# A nanobody against an Hpt domain

A phenylalanine on one of the target's helices, with a second phenylalanine and a leucine nearby, marks an oily patch edged by charged residues. The target is an Hpt domain-containing protein from Agromyces atrinae, and the binder is a nanobody, numbered sequentially along its chain. Every structure and outcome here is a computed prediction, untested by experiment.

Target sequence: MSASTDTLDVQALARLHVDLGCDTRALRRFVDDFVALWPTRKARLVAAVDAHDTDEVTVVLLSIGSTSTMAGAAALAESCDELLREAENLSGTKLVRLAATGDMCCRELRGYVEERYAAAS

Starting nanobody: QVQLVESGGGLVQAGGSLRLSCAASGFTDSILLAHWYRQAPGKEREWVAAIRGSNGTGHYADSVKGRFTISRDNAKNTVYLQMNSLKPEDTAVYYCNVEAAFRIRFFPEYWGQGTQVTVSS

Predicted structure:
């Protein structure tokens, strides 16, 4: 059975919201922090791939993947899992696709949270 | 205030075994990702192993694959490193590092103070 992943896992976001005590401001801060860290994590991954440092690639992919799963960035989490399974054969094409997926996940997360988790007054 | 305390280090002959523990306290959340790093005198710190908090999948540096096993006990909030077939080259201070879940604006890494492993020939 081939899998297809929606960009976002909205059930993961709902679970995170409950785990935060249904604190919408805390959820929005978590997502803001995730999005703010993405350029740094992307740059760290690019540098590790350029240096052929497979240990660092593994460490960075695990960090991106684990935080993506928690934040509901499902497409990015799946991309990390794919690259971890193909561990020793990262190509520039695969890296460009993961970077684009991460950019897309960050945009969609921000938009979804602004729409569904807007501050209630 | 998260605290990580490593234990289980010691002096062992080559071919021997040790089990390191990293007890985490002060966590109100789940551990997303835990690592073991090591640093020998005069060398840079190197990554050894990681375990995902969500599914317990372990990942290893090439230098320790087949000899070391990372694991965790969620009930005790403790991460373990089983080290078998130890070599003098494994002599180092071993550090536990944890990436914790939410509440923190930046996904901080927490470090223990380390436990010494000395492998004699």
């Amino acid at each position: 059975m081939s899998a297809s992943t929606d960009t976002l896992d909205v059930q993961a976001l709902a679970r995170l919201h409950v785990d935060l005590g249904c604190d919408t401001r805390a959820l929005r801060r978590f997502v803001d922090d995730f999005v703010a860290l993405w350029p740094t994590r992307k740059a760290r991954l690019v540098a590790a791939v350029d240096a052929h440092d497979t240990d660092e690639v593994t460490v960075v992919l695990l960090s991106i993947g684990s935080t993506s799963t928690m934040a509901g960035a499902a497409a990015l989490a799946e991309s990390c899992d794919e690259l971890l399974r193909e561990a020793e054969n990262l190509s520039g094409t695969k890296l460009v696709r993961l970077a684009a997926t991460g950019d897309m996940c960050c945009r969609e997360l921000r938009g979804y949270v602004e729409e569904r988790y807007a501050a209630a007054s | 205030q998260v605290q990580l305390v490593e234990s289980g280090g010691g002096l062992v002959q080559a071919g021997g075994s040790l089990r390191l523990s990293c007890a985490a306290s002060g966590f109100t959340d789940s551990i997303l990702l835990a690592h073991w790093y090591r640093q020998a005198p005069g060398k840079e710190r190197e990554w050894v192993a990681a375990i995902r908090g969500s599914n317990g999948t372990g990942h290893y540096a090439d230098s320790v694959k087949g000899r070391f096993t990372i694991s965790r006990d969620n009930a005790k909030n403790t991460v373990y490193l089983q080290m078998n077939s130890l070599k003098p080259e494994d002599t180092a201070v071993y550090y536990c590092n944890v990436e914790a879940a939410f509440r923190i604006r930046f996904f901080p890494e927490y470090w223990g103070q380390g436990t010494q492993v000395t492998v004699s020939s």

That phenylalanine is target Phe30. At the start, binder Phe107 in CDR3 rests against it and against Phe34, Leu37 and Thr67. Binder Glu99 hydrogen-bonds to target Ser63, while CDR1, CDR2 and framework Trp47 cover the surface around target Val59 and Leu62.

Each mutant is compared with the reference, the best design so far. All changes are in the binder.

## CDR3 and the Phe30 patch

Per the model, p.Ala101Val + p.Phe106Gly probably enhances recognition of the target. Phe106 only grazes target Asp33, whereas Gly106 hydrogen-bonds to it through the backbone. Val101 gives up alanine's contact with target Met70, but binder Phe102 now lies against Met70 and Asp19, and binder Arg105 against target Arg29. Glycine's flexibility may let the loop settle closer, though neither change is tested alone. This mutant becomes the reference.

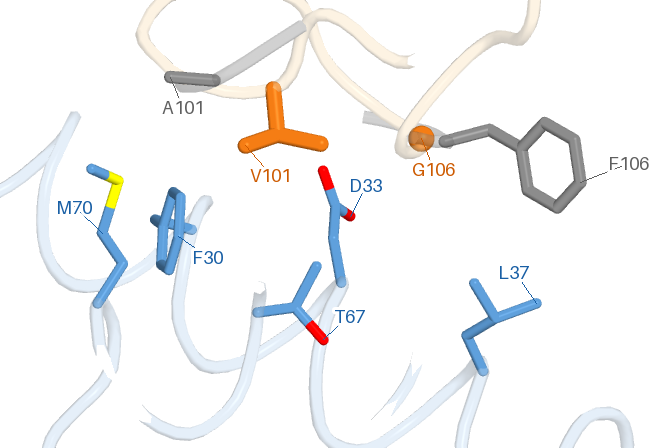
Changes p.Ala101Val + p.Phe106Gly near target Asp33 and Met70, with old side chains gray, new ones orange and target residues blue. Here and below, any dashes link polar atoms that lie close in one sampled model; only those that persist from model to model count as bonds in the text.

With p.Glu99Tyr + p.Phe102Tyr, the modelled complex seems more loosely bound. Tyr99 loses the hydrogen bond to target Ser63. Tyr102 leaves target Leu16, Asp19 and Met70 and merely brushes Leu20, perhaps because its hydroxyl is awkward on a partly oily surface. The reference stays.

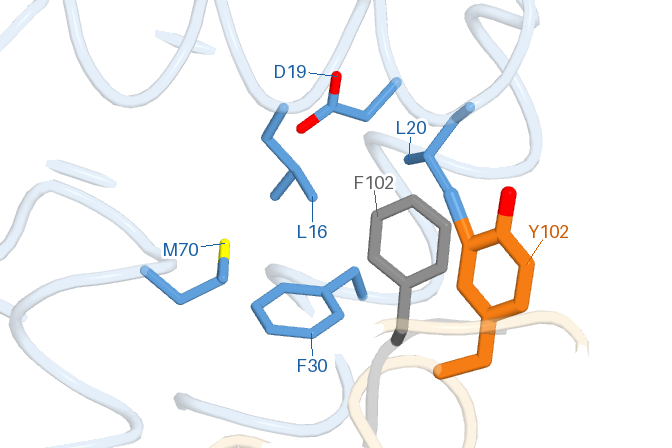
Change p.Phe102Tyr with target Leu16, Asp19, Leu20 and Met70.

Were the binder to take on p.Arg103Ser + p.Arg105Gln + p.Gly106Leu + p.Phe107Arg, the predicted result would be a loss of binding. Arg107 finds no lasting contact, as one might expect of a charge offered to a hydrophobic patch. Leu106 covers part of that patch but loses the backbone bond to target Asp33. Gln105 drops the salt bridge to Asp33, and Ser103 lets go of target Leu20. None of this is kept.

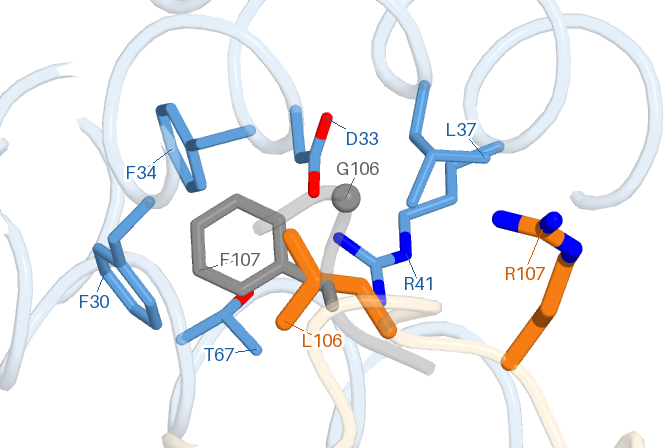
Changes p.Gly106Leu + p.Phe107Arg near target Phe30, Asp33 and Leu37, with the old binder overlaid on the new pose.

Due to p.Arg52Lys + p.Phe107Trp, the predicted interaction is severely undermined. Lys52 preserves arginine's packing on target Leu62 and its salt bridge to Asp81. Trp107, however, holds only Leu37 and Thr67, losing Phe30, Asp33 and Phe34, and binder Phe102 also comes away. The larger ring is the likelier culprit, and the reference stands.

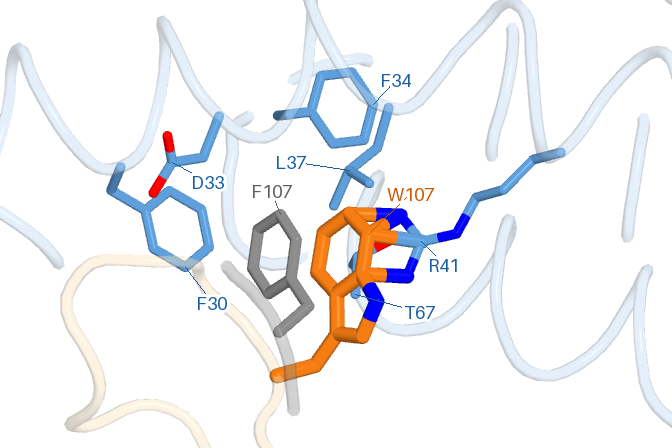
Change p.Phe107Trp with target Phe30, Phe34, Leu37 and Thr67.

## CDR1, CDR3 and the surface from Ser63 to Met70

Per the model, p.Leu32Val + p.Glu99Arg + p.Phe102Leu + p.Phe107Trp probably impairs recognition severely. Arg99 trades the bond to target Ser63 for a position near target Arg41, where like charges should repel. Trp107 again covers only part of the patch, and Leu102 just skims target Leu20. Val32 does settle on target Met70, but the mutant is discarded.

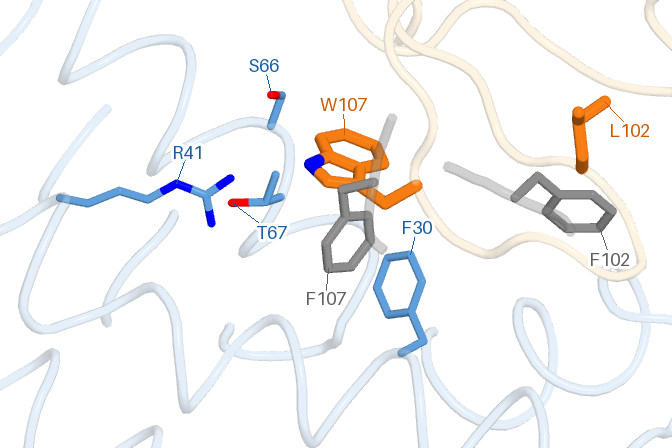
Changes p.Phe102Leu + p.Phe107Trp with target Phe30, Arg41 and Thr67, the old binder overlaid on the new pose.

With p.Leu32Phe + p.Leu33Ile + p.Arg105Gln + p.Phe107Met, the modelled complex seems far more loosely bound. Phe32 firms up leucine's light contacts with target Ser66, Thr67 and Met70, and Ile33 keeps Leu62 while exchanging Ser63 for Ser66. Yet Gln105 loses the Asp33 salt bridge, and flexible Met107 makes no stable contact. The CDR1 gains apparently cannot offset these CDR3 losses, so the reference remains.

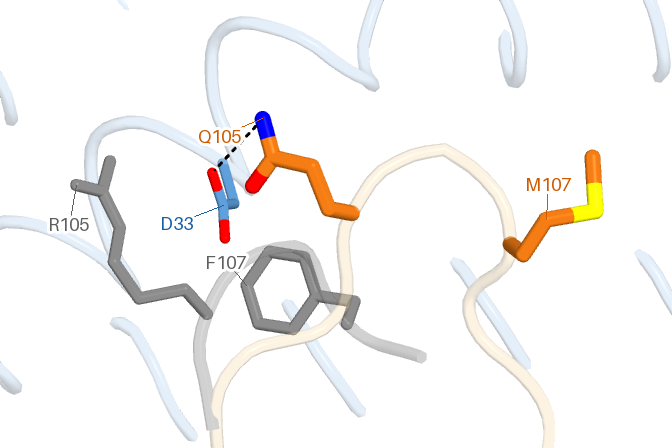
Changes p.Arg105Gln + p.Phe107Met near target Asp33, with the old binder overlaid on the new pose.

Were the binder to take on p.Ala50Pro + p.Phe102Arg + p.Arg103Thr + p.Arg105Gly, binding would be expected to weaken. Pro50 moves onto target Leu62 as binder His59 leaves it. Arg102 abandons the surface around target Met70, Thr103 hardly reaches Leu20, and Gly105 cannot form the Asp33 salt bridge. CDR3 sheds contacts with little in return, and the mutant is dropped.

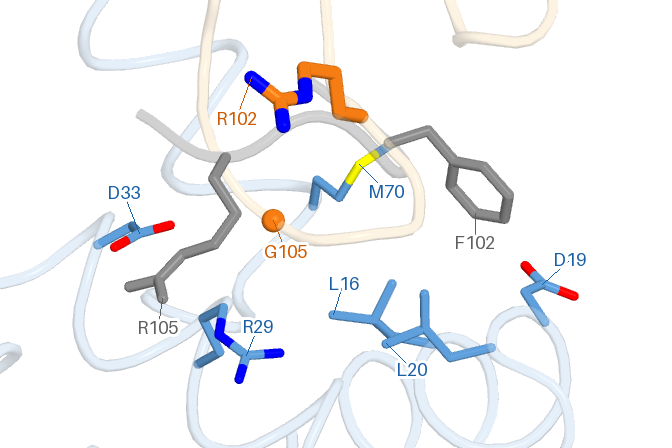
Changes p.Phe102Arg + p.Arg105Gly with target Asp19, Arg29, Asp33 and Met70.

Due to p.Arg105Ser + p.Phe107Tyr, the computed interaction is undermined. The pose shifts: Tyr107 leaves the Phe30 patch for target Thr40 and Arg44, and Ser105 loses the Asp33 salt bridge. Binder Ile104 takes up contact with Phe30 instead. Tyrosine's hydroxyl may suit the oily patch poorly, although either change could cause the shift. The reference holds.

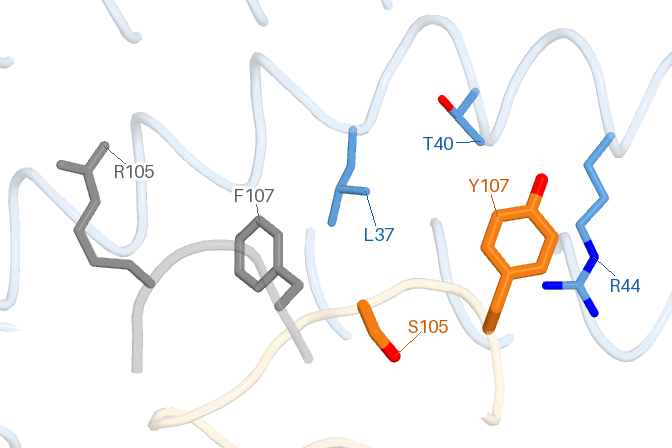
Changes p.Arg105Ser + p.Phe107Tyr near target Leu37, Thr40 and Arg44, with the old binder overlaid on the new pose.

Per the model, p.Leu32Trp + p.Glu99Phe probably impairs recognition greatly. Trp32 gains packing on target Thr69 and Met70, but Phe99 has no polar group to bond with Ser63. Binder Leu33 also leaves Ser63, and His35 leaves target Val59, suggesting that the added bulk unseats neighbouring residues. Neither change is kept.

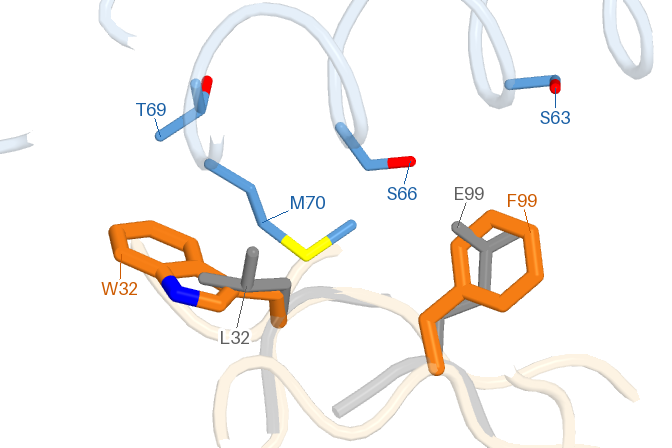
Changes p.Leu32Trp + p.Glu99Phe near target Ser63, Thr69 and Met70, with the old binder overlaid on the new pose.

## CDR2, CDR3 and the charged rim

With p.Phe102Tyr + p.Phe107Ile, the modelled complex seems more loosely bound. Ile107 retains most of the patch, missing target Leu37, and adds a backbone bond to Asp33. Tyr102 again leaves the surface around target Met70, and binder Arg105 loses its Asp33 salt bridge. Isoleucine may therefore not be the main cause. The reference is unchanged.

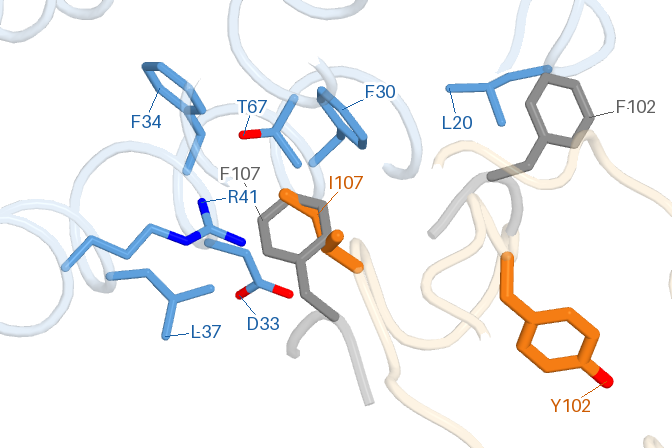
Changes p.Phe102Tyr + p.Phe107Ile with target Leu20, Phe30, Asp33 and Leu37.

Were the binder to take on p.Leu33Val + p.Ser54Ile + p.Ile104Asp + p.Arg105Gly, the predicted result would be an improvement in binding. Ile104 has no steady partner, but Asp104 forms a salt bridge with target Arg29. Gly105 removes a positive charge beside that arginine, at the cost of the Asp33 salt bridge. Val33 keeps target Leu62, Ile54 grazes Thr69, and binder Leu32 settles on Thr67, while Phe102 loses its packing.

Better charge matching is a plausible explanation, but no change is isolated, and Gly105 also appears in an earlier, weaker-ranked mutant. This design becomes the reference.

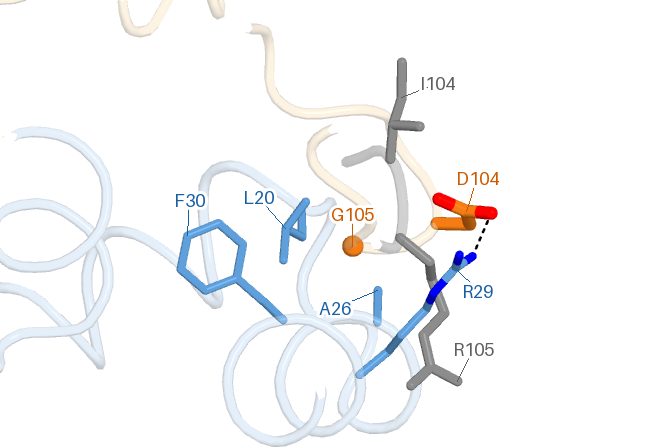
Changes p.Ile104Asp + p.Arg105Gly near target Ala26, Arg29 and Phe30, with the old binder overlaid on the new pose.

Under p.Gly53Ala + p.Thr57Arg, the predicted interaction is essentially undisturbed. Neither position holds the target before or after. Binder Arg52 exchanges its hydrogen bond to target Ser66 for bonds to Thr69 and the Gly65 backbone. With no clear gain, the reference stays.

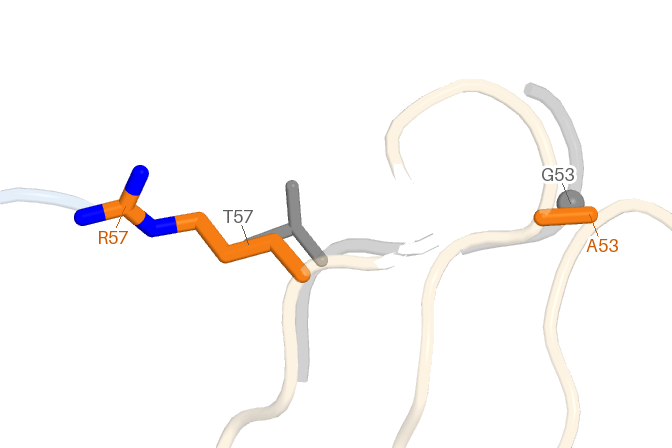
Changes p.Gly53Ala + p.Thr57Arg, with no target residue close enough to be drawn.

Per the model, p.Arg52Asn + p.Phe102Leu + p.Asp104Gly + p.Phe107Leu probably leaves recognition intact. Leu107 covers the patch except for target Phe34, and Leu102 brushes Leu20 as phenylalanine does. Asn52 and Gly104 forfeit the salt bridges to target Asp81 and Arg29, while binder Ile54 gains Ser66. Neither bridge seems indispensable, which tempers the charge explanation above. The reference is retained.

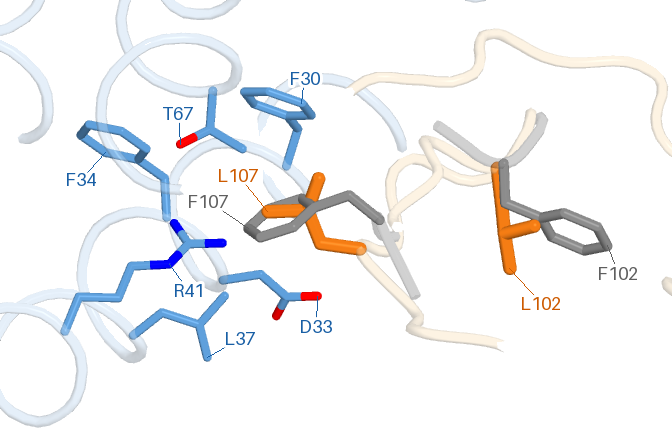
Changes p.Phe102Leu + p.Phe107Leu with target Phe30, Phe34, Leu37 and Thr67.

## The edges around Asp19 and Arg29

With p.Ser30Arg + p.Phe107Leu, the modelled complex seems about as tightly bound. Binder Arg30 forms a salt bridge to target Asp19, where serine has no partner. Leu107 keeps target Phe30, Asp33 and Leu37 but loses Phe34 and Thr67. The effects may cancel or both be small, and the mutant is not adopted.

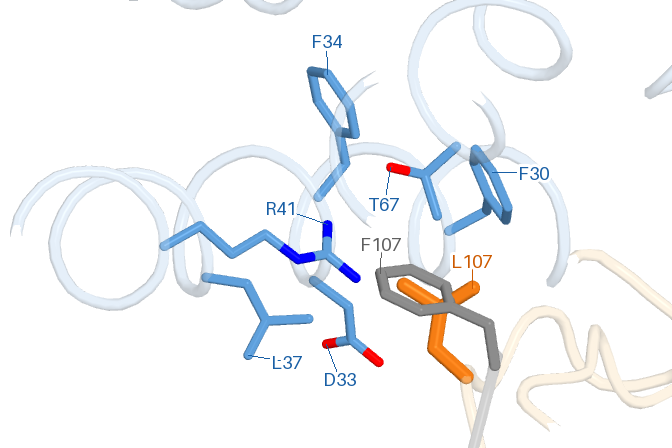
Change p.Phe107Leu with target Phe30, Asp33, Phe34 and Leu37.

Were the binder to take on p.Glu99Val + p.Asp104Phe, a large loss of binding would be expected. Val99 loses the bond to target Ser63, Phe104 loses the Arg29 salt bridge, and binder Phe107 slips off Asp33. Since a mutant with Gly104 tolerates losing that bridge, suspicion falls on position 99, although phenylalanine's bulk could contribute. The reference stands.

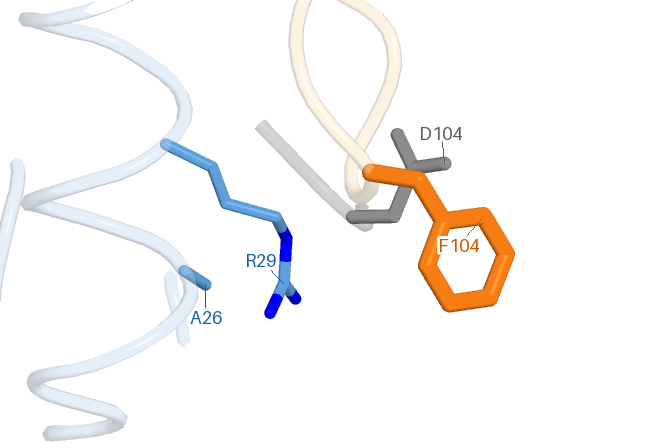
Change p.Asp104Phe near target Ala26 and Arg29.

Under p.Asp29Phe + p.Arg52Asn + p.Asp104Gly + p.Phe107Leu, the computed interaction is largely undisturbed. The bridges to target Asp81 and Arg29 disappear again. In return, binder Phe29, replacing an unengaged aspartate, lies against target Asp19 and Leu20. Leu107 matches phenylalanine's coverage and adds a backbone bond to Asp33, and binder Gly105 bonds to the backbone of target Phe30. The exchange appears even, so the reference stays.

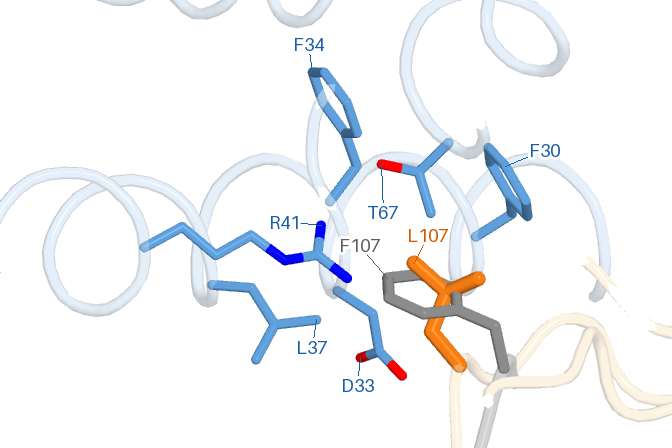
Change p.Phe107Leu with target Phe30, Asp33, Phe34, Leu37 and Thr67.

## The whole interface

The best design carries p.Leu33Val + p.Ser54Ile + p.Ala101Val + p.Ile104Asp + p.Arg105Gly + p.Phe106Gly. It is predicted to bind better than the starting nanobody, with a confidently modelled interface.

Final nanobody: QVQLVESGGGLVQAGGSLRLSCAASGFTDSILVAHWYRQAPGKEREWVAAIRGINGTGHYADSVKGRFTISRDNAKNTVYLQMNSLKPEDTAVYYCNVEAVFRDGGFPEYWGQGTQVTVSS

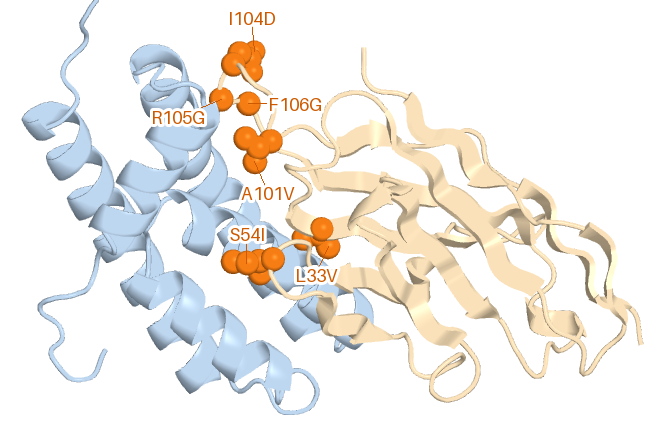
The final complex, with the target pale blue, the binder pale orange and side chains that differ from the start as orange spheres.

The predictions favor a medium-sized hydrophobic side chain at binder position 107, against target Phe30, Phe34, Leu37 and Thr67. Phenylalanine serves, and leucine appears tolerated in the later reference. Mutants carrying tryptophan, tyrosine, arginine, methionine or isoleucine there all fare worse, always alongside other changes.

They also favor Glu99 bonded to target Ser63: every mutant with an aromatic residue, valine or arginine there is predicted to be weaker. Binder Val33, His35, Trp47 and His59 supply packing across target Thr58, Val59 and Leu62, while Leu32 and Val101 cover Met70.

At the rim, the predictions favor Asp104 facing target Arg29, followed by glycines at 105 and 106, though the salt bridges from positions 52 and 104 look replaceable. Avoid gaining peripheral contacts at the expense of the Phe30 patch or the Ser63 hydrogen bond.